Biochemist: The binder covers a surface of a peptidylprolyl isomerase made largely of loops, with aromatic side chains from strands and a short helix.
The target is: MATELKKEIIKEGNKTDKPQNGDTVTMEYTGWLFEEGEEKNRGKQFDSSVGRGDFETKIGVGRVIQGWDQGVPTMTLGERAVLTIPGKMAYGDRGFPGLIPPNATLIFEVELKGINNKRA
The starting nanobody, numbered sequentially, is: QVQLVESGGGLVQAGGSLRLSCAASGFTIGYSNSYWYRQAPGKEREWVAAIMGIGGPTRYADSVKGRFTISRDNAKNTVYLQMNSLKPEDTAVYYCNVLANEDGKTTVDYWGQGTQVTVSA

This is the structural model for those sequences.
Amino acid sequence: MATELKKEIIKEGNKTDKPQNGDTVTMEYTGWLFEEGEEKNRGKQFDSSVGRGDFETKIGVGRVIQGWDQGVPTMTLGERAVLTIPGKMAYGDRGFPGLIPPNATLIFEVELKGINNKRA
Amino acid sequence: QVQLVESGGGLVQAGGSLRLSCAASGFTIGYSNSYWYRQAPGKEREWVAAIMGIGGPTRYADSVKGRFTISRDNAKNTVYLQMNSLKPEDTAVYYCNVLANEDGKTTVDYWGQGTQVTVSA
Repeated sequence: MATELKKEIIKEGNKTDKPQNGDTVTMEYTGWLFEEGEEKNRGKQFDSSVGRGDFETKIGVGRVIQGWDQGVPTMTLGERAVLTIPGKMAYGDRGFPGLIPPNATLIFEVELKGINNKRA
Repeated sequence: QVQLVESGGGLVQAGGSLRLSCAASGFTIGYSNSYWYRQAPGKEREWVAAIMGIGGPTRYADSVKGRFTISRDNAKNTVYLQMNSLKPEDTAVYYCNVLANEDGKTTVDYWGQGTQVTVSA
């Protein structure tokens, strides 16, 4: 299990525009359980925006899990990254019945498509 | 200040339907995991339904699967529980619970006061 948030960039953004706390971000994402030994350490997929349209949220203000609130502000506009999020920064001891075990590490592949009115 | 307030409970005959609402004030539910629990007289509180995260995957206790539906309306800052085909054994106080990330660092467990559902034979 991971003990800290890790980010791996798979597509560089513009390297200049980063979200500030309270900005509205527009994201594409897919989330899996971390499972060492699986392809790219990706176990069961538990959620995705693909096919439903891009996701918008204020960032850094507690509307999403801690791993997103801390990880997404490090991204630049247009960046695609893999966030490895320890359970304590995600769904913690409770997990989510039948889908996310207690204290599960999660992997999100995320793309930052917009910051407020700016678009990649 | 910060509250979750359940409504929509009442007395209903077996086979009937009720829709419970859980409205948040003083904080935004957002994409926080949200849950319904219930507690019948003389019994421990039990989990009933949950809705997770952004995509809204749902899960249900076996005793209510196929009859109850949890949903969320972020524009109204409200979580719902649609209860169909109600049985006398569904009689309980129903509680809304939201596991919020209050400031990007702290998980806080918010609970409502509960709403009574009584299903008569």

Structural biologist: All structures and binding effects here come from prediction, with none measured in a laboratory. Each variant is compared with the parent sequence, the best design so far.

Biochemist: In CDR1, Tyr31 rests on target Phe55 and shares a backbone hydrogen bond with Arg63. In CDR2, Ile54 sits against target Tyr29, Phe55 and Trp68. Tyr31Gln with Ile54Leu: keep, cut, or indifferent?

Structural biologist: Cut; predicted binding worsens greatly, and no reliable pose emerges. Leucine's different branching may fit that aromatic pocket poorly, but either mutation could be responsible.

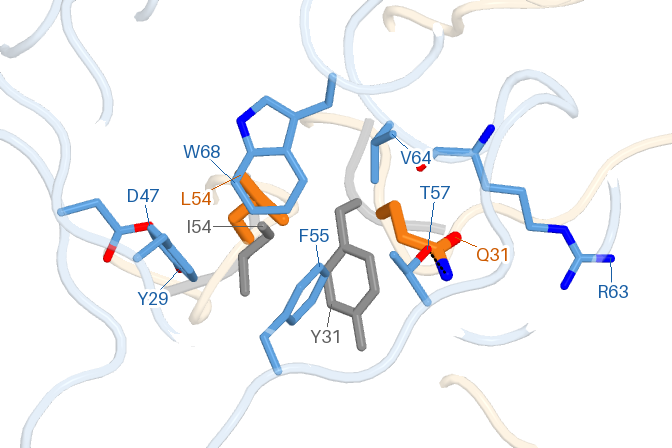
Tyr31Gln and Ile54Leu near target Tyr29, Phe55, Arg63 and Trp68, with old side chains gray, new ones orange and target residues blue. Throughout, dashed lines are the polar contacts of just the one model drawn; some don't hold up in repeat predictions, and the text doesn't count them.

Biochemist: Thr107, in CDR3, just grazes target Gln66. Does Thr107Ser sacrifice binding strength?

Structural biologist: Yes, predicted strength falls, and the placement becomes uncertain. Serine keeps the hydroxyl, so threonine's methyl may help shape the loop.

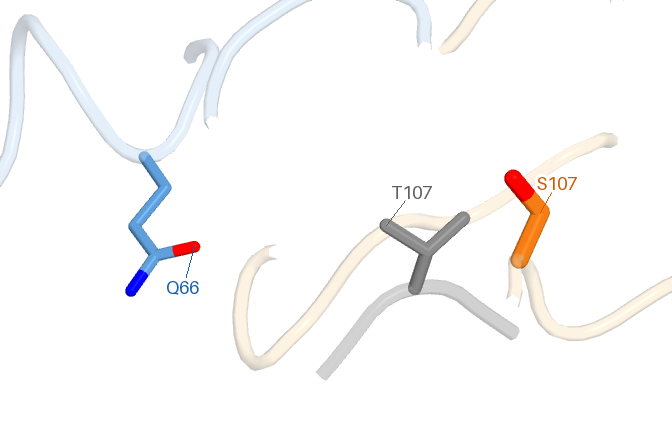
Thr107Ser beside target Gln66.

Biochemist: Ser32, in CDR1, hardly reaches target Arg63. Is Ser32Gly deleterious?

Structural biologist: Yes, it is predicted to be, and the docking is unreliable. So faint a contact explains little; glycine may make the loop too flexible.

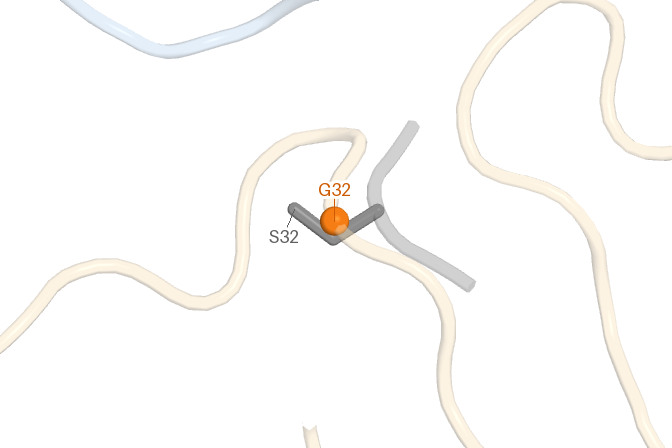
Ser32Gly, with no target residue near enough to draw.

Biochemist: Asn101, in CDR3, lies against target Gly62 and Gln66 and hydrogen-bonds to Asp69 and the Val64 backbone. Does Asn101Tyr damage the interface?

Structural biologist: Yes, modelled binding suffers, with no dependable pose. A bulky ring probably cannot reproduce the compact amide's hydrogen bonds.

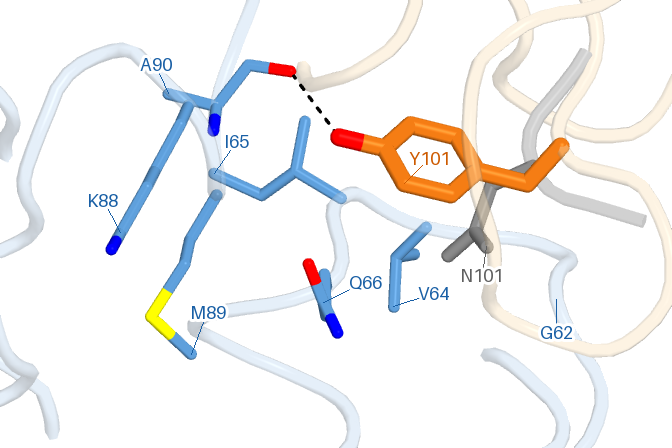
Asn101Tyr near target Gly62, Val64, Ile65 and Gln66.

Biochemist: Thr28, in CDR1, leans on target Arg63, and Tyr31 contacts Phe55 and Arg63. Is Thr28Val with Tyr31Val enhancing, neutral, or detrimental?

Structural biologist: Detrimental to predicted affinity, and the pose is unresolved. Both positions lose a hydroxyl near the target's arginine, but their effects cannot be separated.

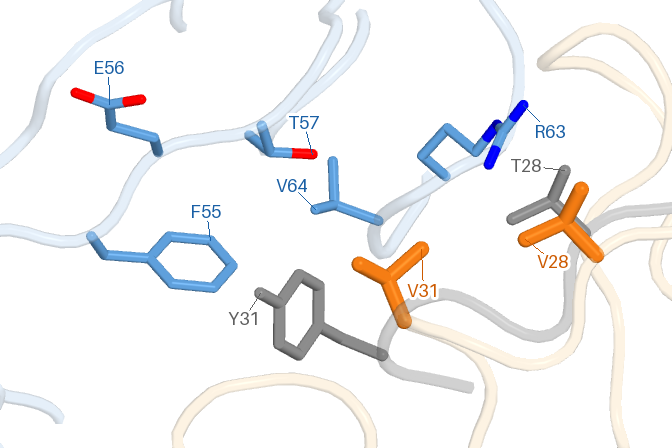
Thr28Val and Tyr31Val near target Phe55, Arg63 and Val64.

Biochemist: Would Tyr31Phe with Ser32Arg, both beside target Arg63, tighten or loosen the grip?

Structural biologist: The prediction is that they loosen it, with no trustworthy placement. Phenylalanine keeps the ring, so I suspect the large, positive arginine upsets the loop, though it is not tested alone.

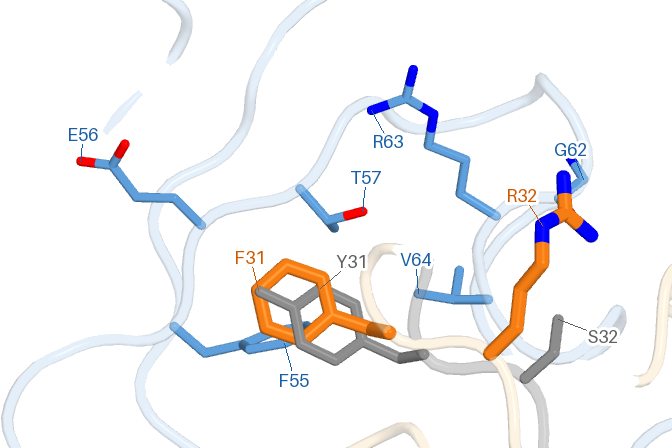
Tyr31Phe and Ser32Arg near target Phe55, Gly62 and Arg63.

Biochemist: Ala50, in CDR2, meets target Phe96. What is your call on Ala50Ile?

Structural biologist: Indifferent; predicted binding is about flat, so the parent sequence stays. Isoleucine still meets Phe96, and contacts appear elsewhere, including binder Trp111 against target Arg94. Extra hydrophobic bulk apparently fits without helping.

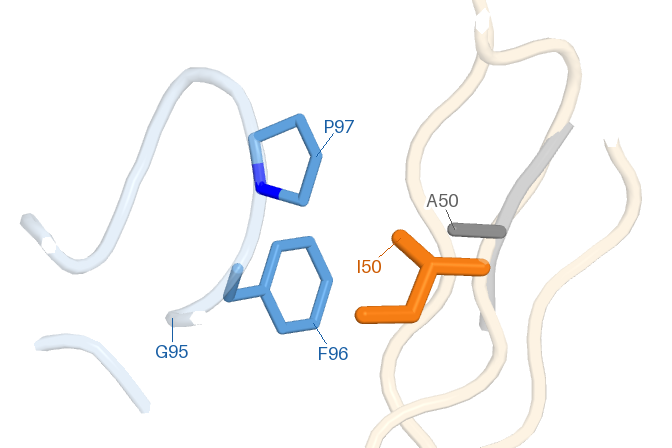
Ala50Ile beside target Gly95, Phe96 and Pro97.

Biochemist: Ile54 occupies the pocket of target Tyr29, Phe55 and Trp68. Does Ile54Val alone cost binding strength?

Structural biologist: Yes, computed strength drops, and no convincing pose remains. Valine is one carbon smaller and probably underfills the pocket. Together with the leucine variant, this suggests both size and shape matter.

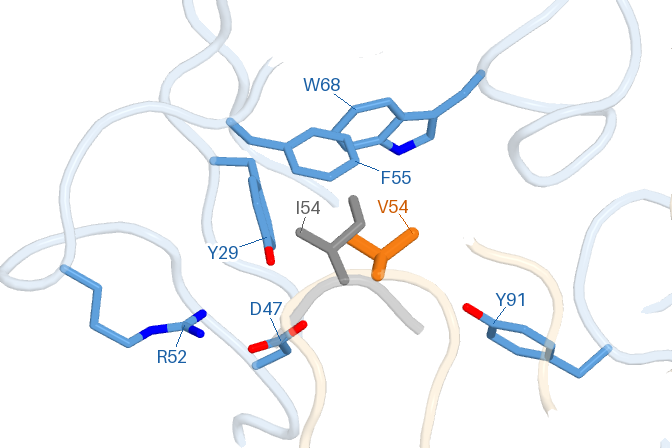
Ile54Val near target Tyr29, Phe55, Trp68 and Tyr91.

Biochemist: In CDR2, the Gly55 backbone hydrogen-bonds to target Asp47, while Pro57 brushes Phe46, Phe96 and Leu99. Is Gly55Val with Pro57Trp deleterious?

Structural biologist: Yes, according to the prediction, which cannot place the binder with certainty. Branched valine might strain the turn, or tryptophan might crowd the target.

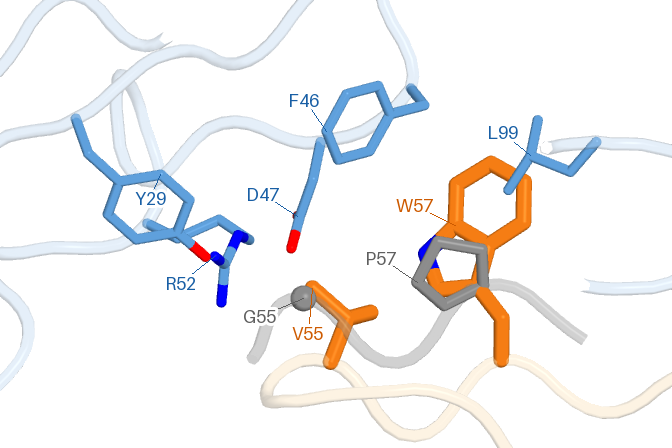
Gly55Val and Pro57Trp near target Phe46, Asp47, Arg52 and Leu99.

Biochemist: Tyr35, at the end of CDR1, lies against target Arg94. Can you tell me whether Tyr35Trp harms the interface?

Structural biologist: Binding is expected to suffer, and the pose is doubtful. Both rings can pair with arginine, so the larger indole may simply fit this target loop badly.

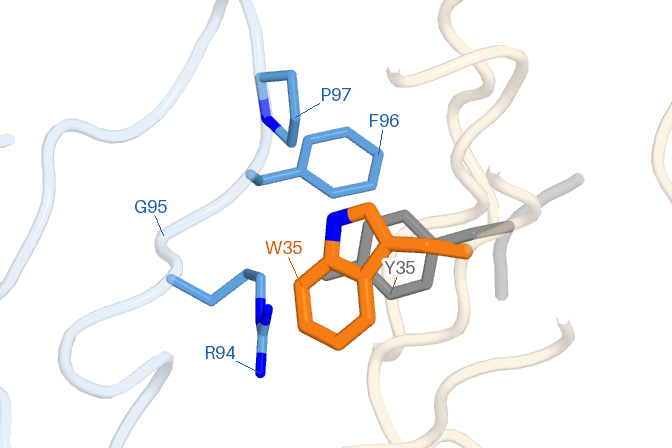
Tyr35Trp beside target Arg94, Gly95, Phe96 and Pro97.

Biochemist: Asn33, in CDR1, contacts target Tyr91 and Phe96. How would you classify Asn33Pro?

Structural biologist: Enhancing for predicted affinity, so it joins the parent sequence. Proline keeps the Tyr91 contact but gives up Phe96. Binder Tyr31 now rests on target Arg63, and binder Thr107 hydrogen-bonds to the target's Lys88 backbone. Proline may stiffen CDR1 while offering a nonpolar face to Tyr91.

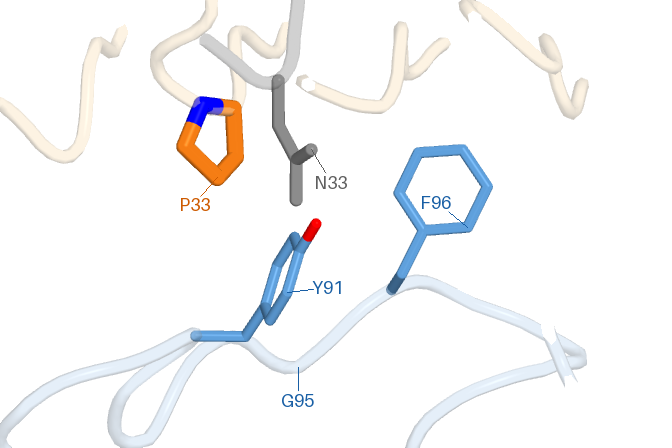
Asn33Pro near target Tyr91, Gly95 and Phe96.

Biochemist: Asn101 now hydrogen-bonds to target Val64, Ile65 and Asp69, and Thr107 to Gln66 and Lys88. Would Asn101Arg with Thr107Trp tighten or loosen the hold?

Structural biologist: Loosen it sharply, in the prediction, leaving no credible pose. Two large side chains probably disrupt a close-fitting polar network, though their shares are unknown.

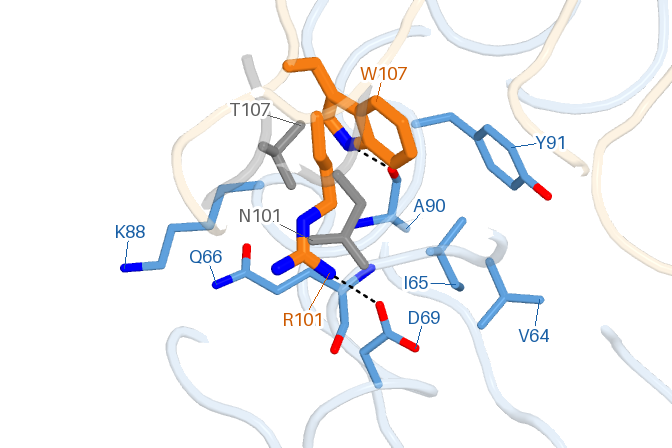
Asn101Arg and Thr107Trp near target Val64, Gln66, Asp69 and Lys88.

Biochemist: Pro57 now only skims target Phe96, and CDR3's Asp103 skims Gly60, Val61 and Gly62. Keep or cut Pro57Ser with Asp103Asn?

Structural biologist: Keep both; predicted binding improves greatly. Their contacts remain just as faint, while binder Met52 trades target Ile100 for Asp47. That hardly explains the gain. Serine might relax CDR2, or removing a negative charge might help near target Asp69.

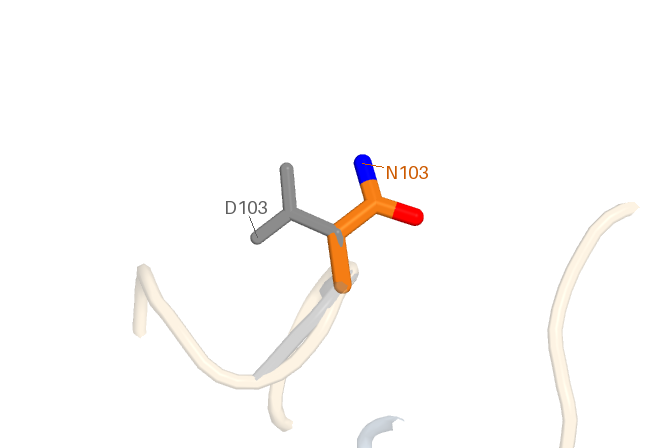
Asp103Asn, with no target residue within drawing range.

Biochemist: Ala50 still sits against target Phe96. Does Ala50Gly sacrifice strength?

Structural biologist: No, predicted strength improves, and the mutation is carried forward. Glycine hardly contacts Phe96, but binder Tyr35 now does, and binder Arg59 hydrogen-bonds to the target's Gly98 backbone while nearing positive Lys44. Binder Met52 loses target Asp47 and Tyr91. Since isoleucine was tolerated, crowding seems an unlikely explanation; glycine may let its neighbors settle differently.

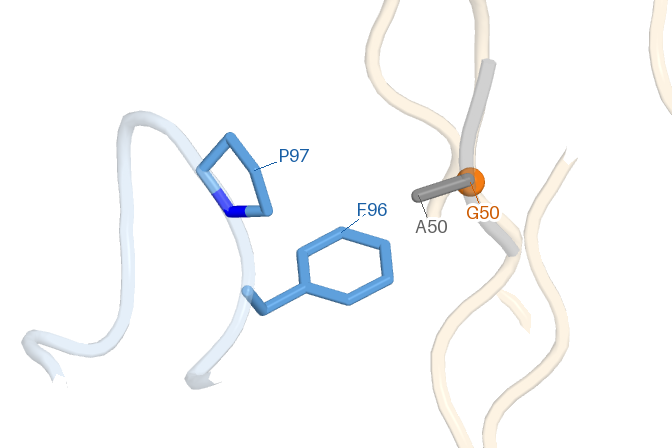
Ala50Gly beside target Phe96 and Pro97.

Biochemist: Tyr31 now touches target Phe55 and Val64, keeping its Arg63 backbone bond. CDR3's Gly104 grazes target Gly60 through Gly62, Gln66, Asp69 and Gln70. Is Tyr31Ile with Gly104Leu deleterious?

Structural biologist: Yes, severely so in the prediction. Isoleucine preserves tyrosine's contacts. Leucine presses on target Gly60, Val61 and Asp69, and its backbone bonds to Gln66 and Gln70. However, binder Asn101 loses its packing on target Ile65, and binder Arg59 its bond to Gly98. Leucine beside a charged aspartate may be costly, but the contacts do not settle it.

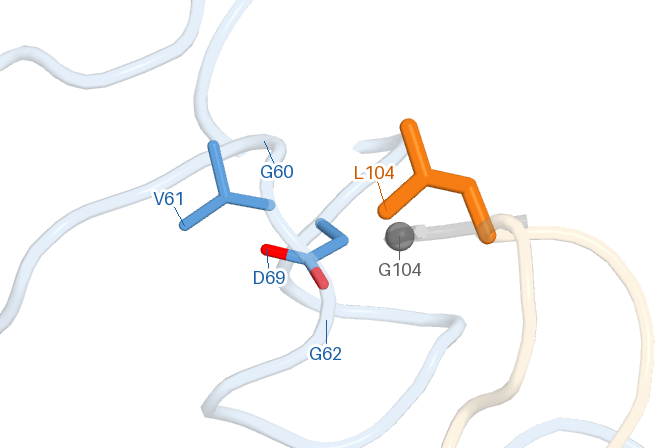
Gly104Leu near target Gly60, Val61, Gly62 and Asp69.

Biochemist: Tyr31 has those same partners, and the Gly55 backbone bonds to target Tyr29 and Asp47. Does Tyr31Asn with Gly55Arg damage the interface?

Structural biologist: No, it is expected to benefit binding, and both mutations stay. Asparagine gives up target Phe55 and Val64, but keeps the backbone bond to Arg63 and adds a side-chain bond to that backbone. Arginine loses glycine's bonds, lies along target Ser49 and Arg52 despite the like charge, and bonds to the target's Gly53 backbone. Binder Arg59 leaves target Lys44 and Gly98. The new hydrogen bonds may outweigh the losses, though neither mutation can be credited alone.

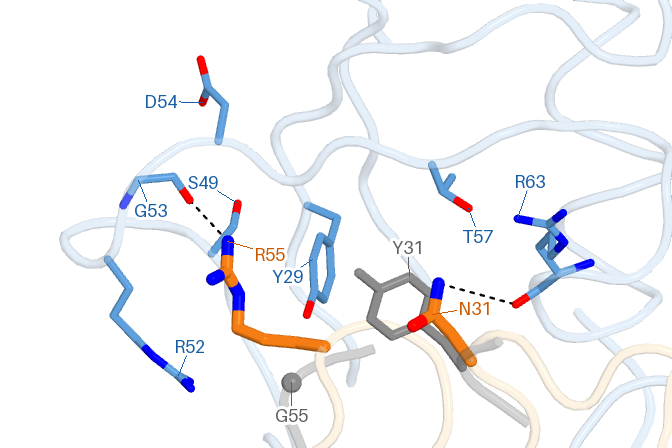
Tyr31Asn and Gly55Arg near target Ser49, Arg52, Gly53 and Arg63.

Biochemist: Which design comes out best?

Structural biologist: The one carrying Tyr31Asn, Asn33Pro, Ala50Gly, Gly55Arg, Pro57Ser and Asp103Asn. It is predicted to bind far better than the starting nanobody, with a well-defined interface.
Its sequence is: QVQLVESGGGLVQAGGSLRLSCAASGFTIGNSPSYWYRQAPGKEREWVAGIMGIRGSTRYADSVKGRFTISRDNAKNTVYLQMNSLKPEDTAVYYCNVLANENGKTTVDYWGQGTQVTVSA

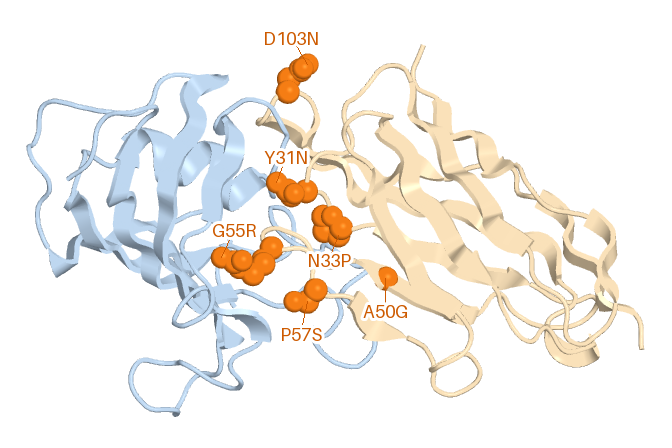
The final complex, with the target pale blue, the binder pale orange and side chains that differ from the start as orange spheres.

Biochemist: So what does this target want from a binder?

Structural biologist: The predictions favor hydrophobic side chains of the right shape on its aromatic center: binder Ile54 among target Tyr29, Phe55 and Trp68, Met52 against Phe46 and Phe96, and Pro33 on Tyr91. The target's loop from Arg94 to Pro97 is held by binder Tyr35, Tyr37, Trp47 and Trp111, with Asp109 forming a salt bridge to Arg94.

Around the rim, they favor hydrogen bonds, often to the target's backbone: binder Asn101 to Val64 and Asp69, Thr107 to Gln66 and Lys88, and Asn31 to Arg63. Glycine suits binder position 50. Asn31 with Arg55, and Ser57 with Asn103, are supported only as pairs.

They disfavor shrinking binder Ile54 or Thr107, putting glycine at 32, and placing larger rings at 35 or 101. Bulk at 57, 104 and 107 is also suspect, though it appears only alongside other mutations. On this surface, fit seems to matter more than added contact.